# Designing a nanobody against tRNA pseudouridine synthase A

The target is tRNA pseudouridine synthase A from Bacillota: MRNILLTLSYKGTRYHGSQVQKNALSVTQVVQDAIQAVYHQRYDIKGCSRTDAGVHANMYCLNFRTESPMPVRKIPLALNAHLPGDISVYRAQQVPDDFHARYSCSEKEYVYKLLDTRFGSPFYEELSYVRGFGLNADDLHRQAQQLVGTHDFRAFCSQKTDQQNTTRTVSHFSVQRCGDLVTFTVRADGFLYNMVRIMVGTLIGLGTGTVHHRIDTILNSGDRSLAGHTAPARGLYLNRVFYPDIRP

The starting nanobody, numbered sequentially along its chain: QVQLVESGGGSVQAGGSLRLSCAASGYTSRIRVMGWFRQAPGKEREGVAALKVVNGFTYYADSVKGRFTVSLDNAKNTVYLQMNSLKPEDTALYYCAAGRGAFNGEFVPEAFSYWGQGTQVTVSA

Computed backbone of the complex, before any changes:
């Protein structure tokens, strides 16, 4: 019995998230079908994260256990022959028997892409949030530092939960501009439902004057209504997943 | 490899206190969470308390909040569970556990890679 870790990328535009759903196409269902086509059986697939409908991934990790002797180096090519062009497996590796793609994860990194232009972008409309806000990225970067550290992030979550489950540690938050592209990068030990999209929507709102409170005030309030709107899924990328002893 | 060794179990009357210790040895630099589970006869193993190594933030099961305190001595690589106001329903085999992944309050055994042998705590009425 071998524990196999797959590392893959996908454009999320036509998918209703990563998790299998009864009446909707999901990334995991498509990957499961490719696995069945190659191995002639289904496996219990452990995904690193749940990504929402329309969210992309540069690095998505999943693992499954198999008795198949297929050489690890051949697995990506075999699977990609059965995957559509918007999903690509680019690495497979054997991992320890106790490895779990979700629970062995020490940190995740998301990137949010905003194309800050009042003109359209036919190449990037599905790959970024295209809107001419006129943001000052350096100013938003300075404000975003209030999100770094260990906080109760209940104000940046779409669902109520108990206090103990809403504390997270953000190790990095940057906002950088290159031309019209504003890139938000955030790394944390975990994220609440819609957390990154709400953080980005809040920063946008601070930049446009539609959010009226400092980030530290919003954090201390625990009140979702003080934060900004949930930024669109099409700008969000699961960018990196970190494991202590594994490089995906 | 990491080894976890529990100590401090024993028998006590209801209302009493016990302090459990768990010493970690071996390659401990990658441990991100340490904590305690317990298992009573005929019941499933359940989470009790845990702490994040990087910042000391703590999590507790609802049944022990206000009575139990988890703490870490970094110099000794030792996690403690101070158990006060003990009740007969706290009777169980207590396991130390350590994990290398992020911990956000979900007491799932799969999140913990290393386990001790357990120490018995018995609380008499």
């Amino acid at each position: 019995m071998r524990n196999i870790l797959l590392t893959l990328s996908y454009k999320g535009t036509r998918y209703h998230g990563s998790q299998v759903q009864k009446n909707a196409l999901s990334v995991t269902q498509v990957v499961q079908d490719a696995i069945q086509a190659v191995y002639h059986q289904r496996y219990d697939i452990k995904g690193c994260s749940r990504t929402d409908a329309g969210v992309h991934a540069n690095m998505y990790c999943l693992n499954f256990r198999t008795e198949s002797p297929m050489p690890v180096r051949k697995i990506p090519l075999a699977l990609n022959a059965h995957l559509p062009g918007d999903i690509s497996v680019y690495r497979a590796q054997q991992v320890p028997d106790d490895f779990h793609a979700r629970y062995s994860c020490s940190e995740k990194e998301y990137v949010y892409k905003l194309l800050d232009t009042r003109f359209g972008s036919p190449f990037y409309e599905e790959l970024s949030y295209v809107r001419g806000f006129g943001l000052n990225a350096d100013d938003l970067h300075r404000q975003a530092q209030q999100l770094v550290g260990t906080h109760d992030f209940r104000a940046f979550c779409s669902q109520k939960t108990d206090q103990q489950n809403t504390t997270r540690t953000v190790s990095h938050f940057s906002v950088q501009r290159c031309g019209d592209l504003v890139t938000f990068t955030v790394r944390a030990d975990g994220f609440l439902y819609n957390m990154v999209r709400i953080m980005v929507g809040t920063l946008i709102g601070l930049g446009t004057g539609t959010v009226h409170h400092r980030i530290d005030t919003i954090l201390n309030s625990g009140d979702r209504s003080l934060a900004g709107h949930t930024a669109p899924a099409r700008g969000l990328y699961l960018n990196r997943v970190f494991y202590p002893d594994i490089r995906p | 490899q990491v080894q976890l060794v529990e100590s401090g179990g024993g028998s006590v009357q209801a209302g009493g206190s016990l302090r459990l210790s768990c010493a970690a040895s071996g390659y401990t630099s990658r441990i991100r969470v340490m904590g305690w589970f317990r298992q009573a006869p005929g019941k499933e193993r359940e989470g009790v308390a845990a702490l994040k190594v990087v910042n000391g933030f703590t999590y507790y099961a609802d049944s022990v909040k206000g009575r139990f305190t988890v703490s870490l001595d970094n110099a000794k690589n030792t996690v403690y569970l101070q158990m006060n106001s003990l009740k007969p329903e706290d009777t169980a085999l207590y396991y130390c556990a350590a994990g290398r992944g992020a911990f956000n309050g979900e007491f799932v055994p799969e999140a913990f890679s290393y386990w001790g042998q357990g120490t018995q705590v018995t609380v008499s009425a």

All structures and binding outcomes here are computed predictions, with no experimental measurements behind them.

1. F57S+A102V makes the nanobody less likely to bind, by the model. In the starting design, F57 in CDR2 rests against target T167, while A102 in CDR3 forms a backbone-to-backbone hydrogen bond with target C105 and sits against S106 and D189. The candidate cannot be placed reliably on the target. Serine may give up useful surface, or branched valine may crowd the backbone pairing. The starting nanobody remains the working design.

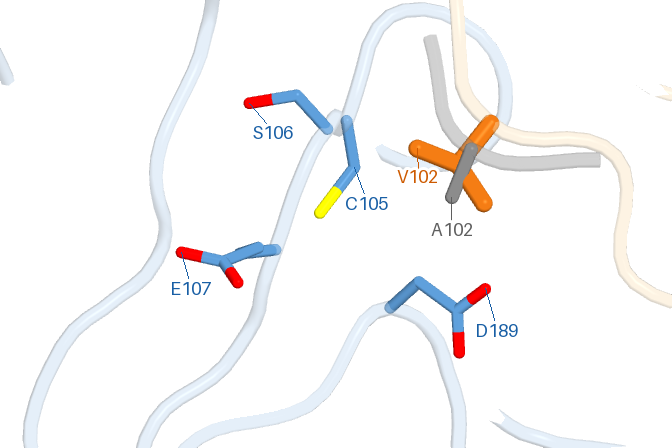
A102V, with the old side chain in gray, the new one in orange, and target C105, S106, E107 and D189 in blue. Here and below, any dashes link polar atoms that lie close in one sampled model; some don't hold up in repeat predictions, and the text doesn't count them.

2. With F57L+T58Y+Y59V, the model rates binding as less likely. Before the change, this stretch of CDR2 puts F57 against target T167 and Y59 against target Q164, which T58 only grazes. No dependable binding arrangement emerges afterward. Removing two aromatic rings and adding one between them may spoil the fit.

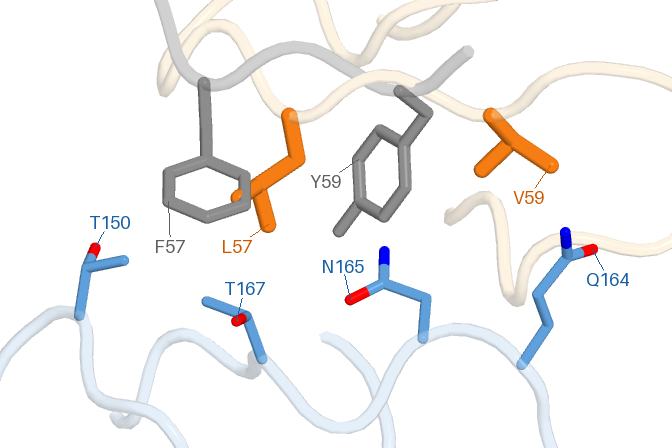
F57L+Y59V beside target T150, Q164, N165 and T167.

3. R30F+K52R+G101F lowers the predicted chance of binding. R30 in CDR1 starts with a salt bridge to target D245 and a hydrogen bond to the backbone of P244, and K52 in CDR2 pairs with target D189. G101 in CDR3 skims target residues Y103 through S106, where a ring might not fit. The candidate's position is uncertain, so no single substitution can be blamed.

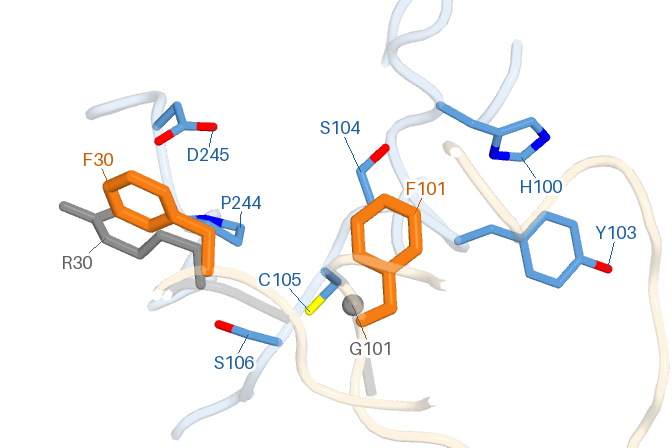
G101F+R30F laid onto the earlier design's pose, with target H100, Y103 through S106, P244 and D245.

4. R30V+P109L is more likely to bind, by the model. At binder position 30, valine trades arginine's salt bridge and hydrogen bond for close contact with target P244 and D245. Binder R32 also gains contact with P244, and Y59 moves from target Q164 to N165. Position 109 in CDR3 has no lasting contact as either proline or leucine, though it could influence the loop's shape. Both substitutions enter the working design.

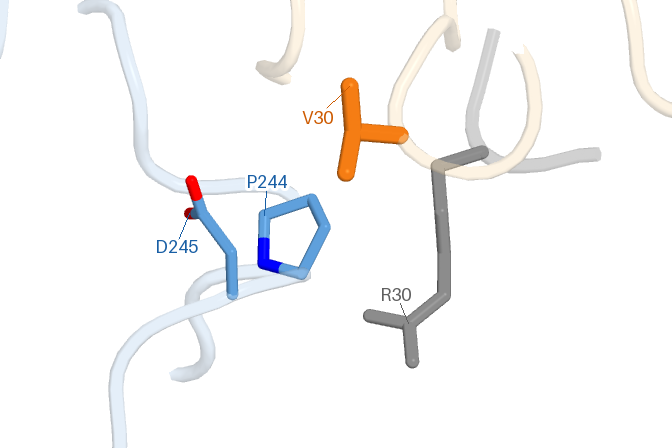
R30V next to target P244 and D245.

5. The model finds K52Y+V54L far more likely to bind. In CDR2, tyrosine replaces lysine's salt bridge to target D189 with a hydrogen bond and also lies against that residue. Leucine reaches target T169 and D189, where the shorter valine made no consistent contact. Elsewhere, binder R100 settles against target D245, while Y59 and N104 lose their packing with target N165 and R168, respectively. Covering the surface around D189 while still offering it a polar partner may be worth more than the charge pair. The working design takes both substitutions.

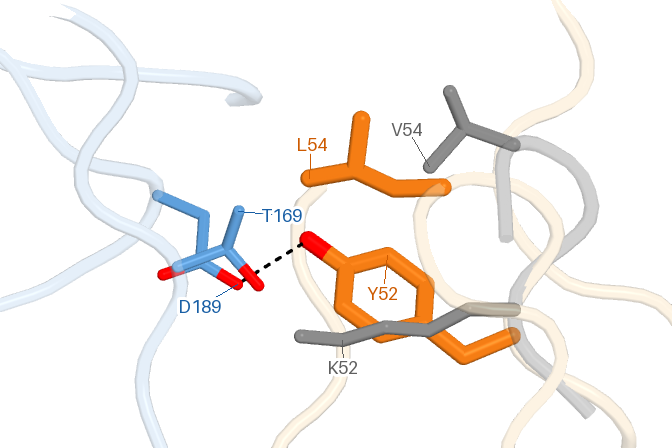
K52Y+V54L with target T169 and D189.

6. L54D+F57I+E110D leaves the nanobody far less likely to bind in the model. D54 loses leucine's contacts with target T169 and D189, and its negative charge may be repelled by D189. I57 meets target T167, whereas F57 in the working design lies against T150. D110 in CDR3 keeps glutamate's contacts with target H100 and Y103, but binder R32 and R100 both lose target P244. Position 54 is a plausible culprit, though it is not tested alone.

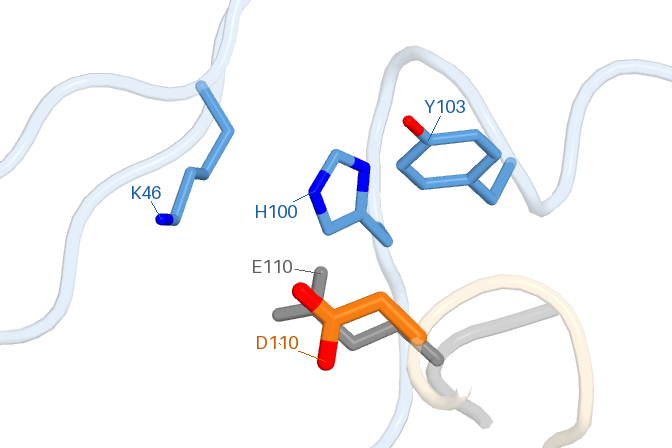
E110D near target K46, H100 and Y103.

7. For V108L+E110Q+S113Y, all in CDR3, predicted binding becomes much less likely. L108 only brushes target Y103, which valine sat against, and Q110 keeps Y103 but loses H100. Y113 presses against target D98 and S104, where serine just reached D98. The nanobody shifts: V30 and R32 leave target P244, R32 pairs with D189, and Y52 swaps its hydrogen bond to D189 for one to the backbone of target T167. The new contacts apparently do not repay those lost.

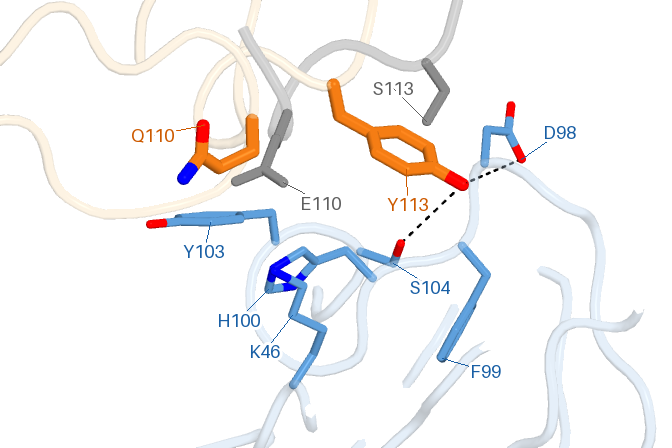
E110Q+S113Y among target D98, H100, Y103 and S104.

8. Y52K+L54I+G105M is far less likely to bind, according to the model. It replaces the tyrosine and leucine that cover target D189 and T169, and adds a long side chain at a CDR3 glycine that lightly touches target N165. The resulting complex is too uncertain to read. Disturbing the CDR2 pair probably contributes, and methionine may add crowding.

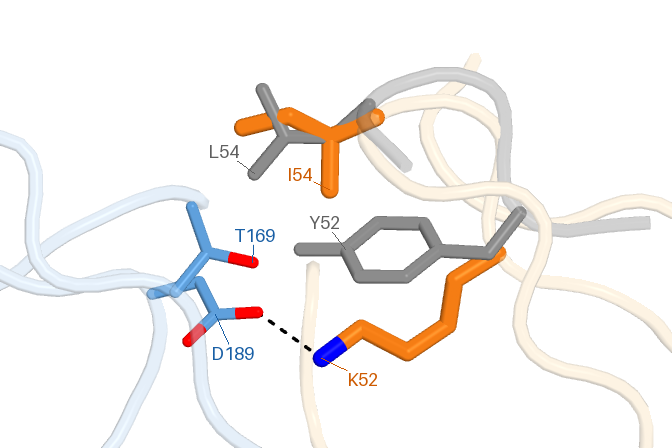
Y52K+L54I alongside target T169 and D189.

9. G101Y+E106Q+E110R sharply reduces the modelled likelihood of binding. In the working design's CDR3, G101 runs along target Y103 through S106, E106 grazes target R102, and E110 rests on target H100 and Y103. The model finds no trustworthy placement for the candidate. As in candidate 3, a ring at 101 may lack room, although removing two negative charges and adding a positive one could also matter.

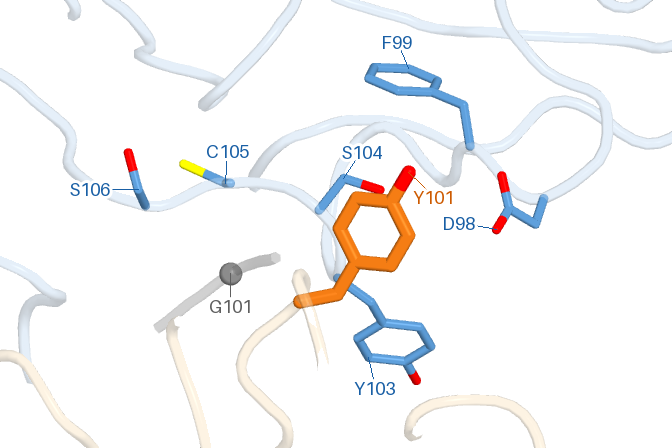
G101Y with target D98, F99 and Y103 through S106.

10. With L54R+G101N, binding is predicted to be far less likely. Arginine replaces the leucine lying against target T169 and D189, and asparagine replaces the glycine beside target Y103 through S106. Arginine could in principle pair with D189, but there is no reliable structure to support that. All three side chains tried at 101 accompany an uncertain placement, which suggests a need for glycine, though each comes with other substitutions.

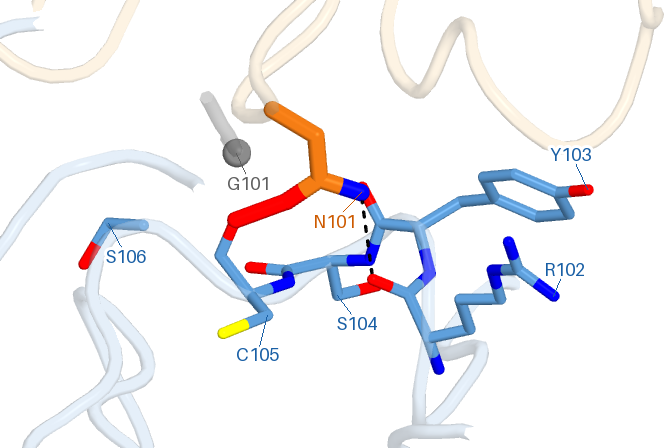
G101N beside target R102 through S106.

11. Y52K+L54V+V108P comes out of the model far less likely to bind. The first two substitutions undo candidate 5, removing the side chains that cover target D189 and T169, and proline replaces the valine on target Y103. This sequence differs from candidate 4 only by V108P, yet it can no longer be positioned with confidence. Proline's constrained backbone may distort this part of CDR3.

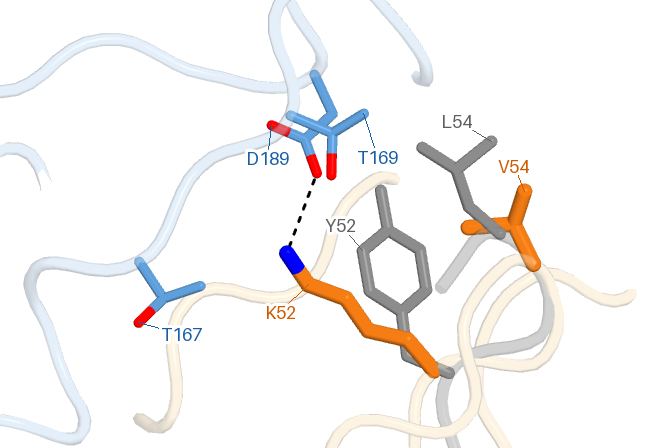
Y52K+L54V near target T167, T169 and D189.

12. The model judges R100L+N104G less likely to bind. R100 in CDR3 forms salt bridges with target D98 and D245 and a hydrogen bond to the D98 backbone. Leucine can supply none of these, though it lies against target S104 and P244. G104 loses the backbone hydrogen bond that N104 made to target N165. The nanobody also moves, with V30 and R32 leaving target P244, R32 pairing with D189, and Y52 losing its hydrogen bond there. Arginine at 100 may help hold the orientation.

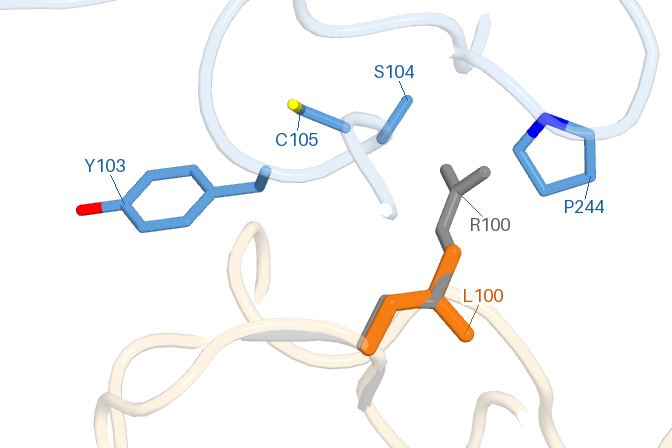
R100L with the old binder laid onto the new pose, showing target Y103, S104, C105 and P244.

13. A102N+N104Q makes binding much less likely, by the model. Both CDR3 positions normally hydrogen-bond through their backbones, A102 to target C105 and N104 to target N165. With no credible placement, the new contacts are unknown. Together with candidate 1, the result hints that the space beside target S106 and D189 suits alanine better than larger residues, but neither candidate isolates position 102.

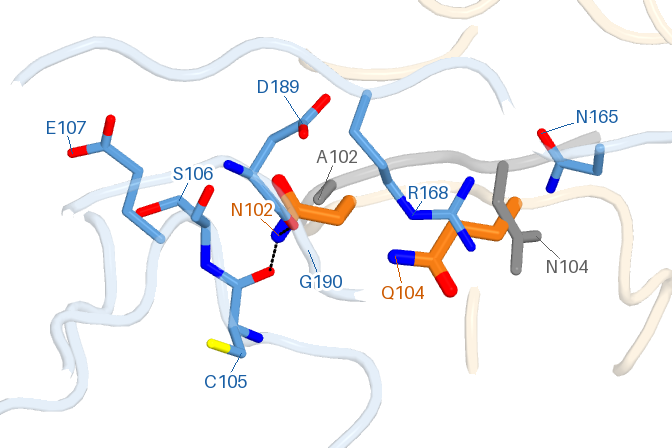
A102N+N104Q among target C105, S106, N165, R168 and D189.

14. R32K+R100T brings a large drop in the predicted likelihood of binding. K32 in CDR1 keeps its positive charge but loses arginine's contact with target P244. T100 gives up the salt bridges to target D98 and D245 and only skims S104, S106 and P244. Binder Y59 gains a hydrogen bond to target N165, evidently too little to compensate. As in candidate 12, arginine's reach and charge at 100 seem important.

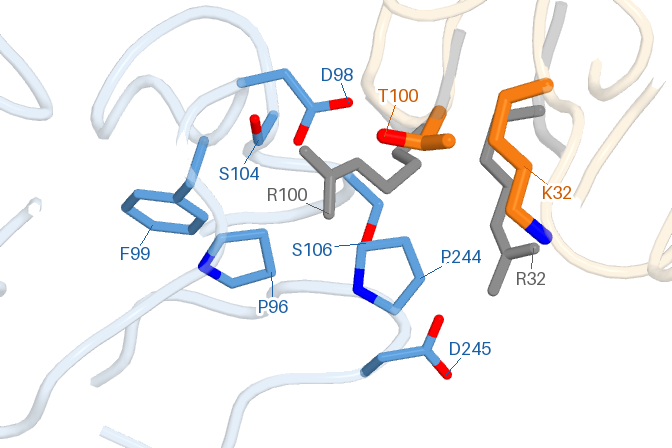
R100T+R32K with target D98, S104, S106, P244 and D245.

15. N104F+E106D+S113A, all in CDR3, is more likely to bind in the model. F104 keeps the backbone hydrogen bond to target N165 and adds contact with R168, D189 and G190. D106 loses glutamate's faint contact with target R102, while A113 sits against target D98, which serine only grazed. Binder R100 and A102 give up some packing with target D245 and S106, respectively. The broad phenyl ring is a plausible source of the gain, but its share cannot be separated. All three substitutions join the working design.

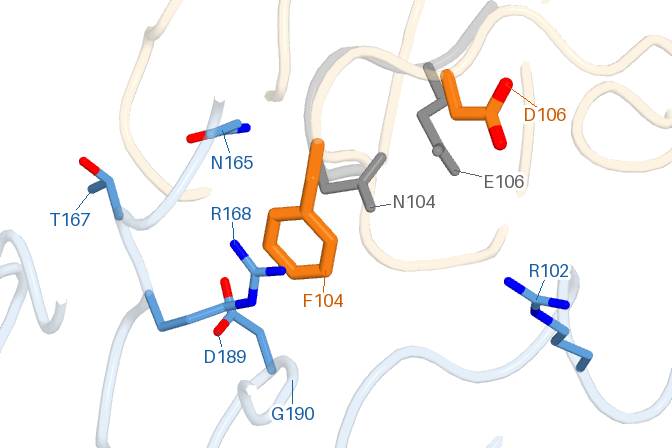
N104F+E106D beside target R102, N165, R168, D189 and G190.

The best design overall carries R30V+K52Y+V54L+N104F+E106D+P109L+S113A. By the model, it is far more likely to bind than the starting nanobody, and its interface is predicted with confidence.

Its sequence is: QVQLVESGGGSVQAGGSLRLSCAASGYTSVIRVMGWFRQAPGKEREGVAALYVLNGFTYYADSVKGRFTVSLDNAKNTVYLQMNSLKPEDTALYYCAAGRGAFFGDFVLEAFAYWGQGTQVTVSA

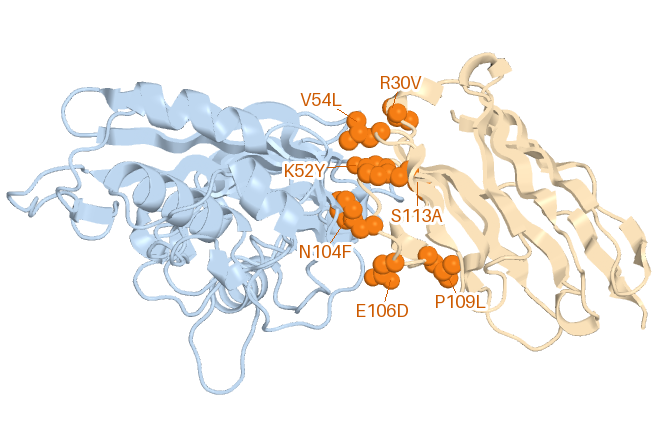
The whole final complex, with the target in pale blue, the binder in pale orange, and side chains that differ from the start as orange spheres.

The predictions favor a binder that surrounds target D189 with uncharged side chains: a hydrogen-bonding tyrosine at 52, a leucine at 54 that also reaches target T169, and a phenylalanine at 104 that extends over target R168 and G190. Nearby, the binder's aromatic F57 and Y59 meet target T167 and N165. They also favor a long, positive arginine at 100 to bridge target D98 and D245, supported by V30 and R32 on target P244 and a small A113 on D98. Glycine at 101 and alanine at 102 appear to let CDR3 pair its backbone with target C105, while binder V108, E110 and A111 gather around target Y103.

The changes the predictions argue against are added bulk at 101 or 102, a charge at 54, a return to lysine at 52, proline at 108 and loss of arginine at 100. Because the substitutions come in groups, most of these single-position preferences remain inferences.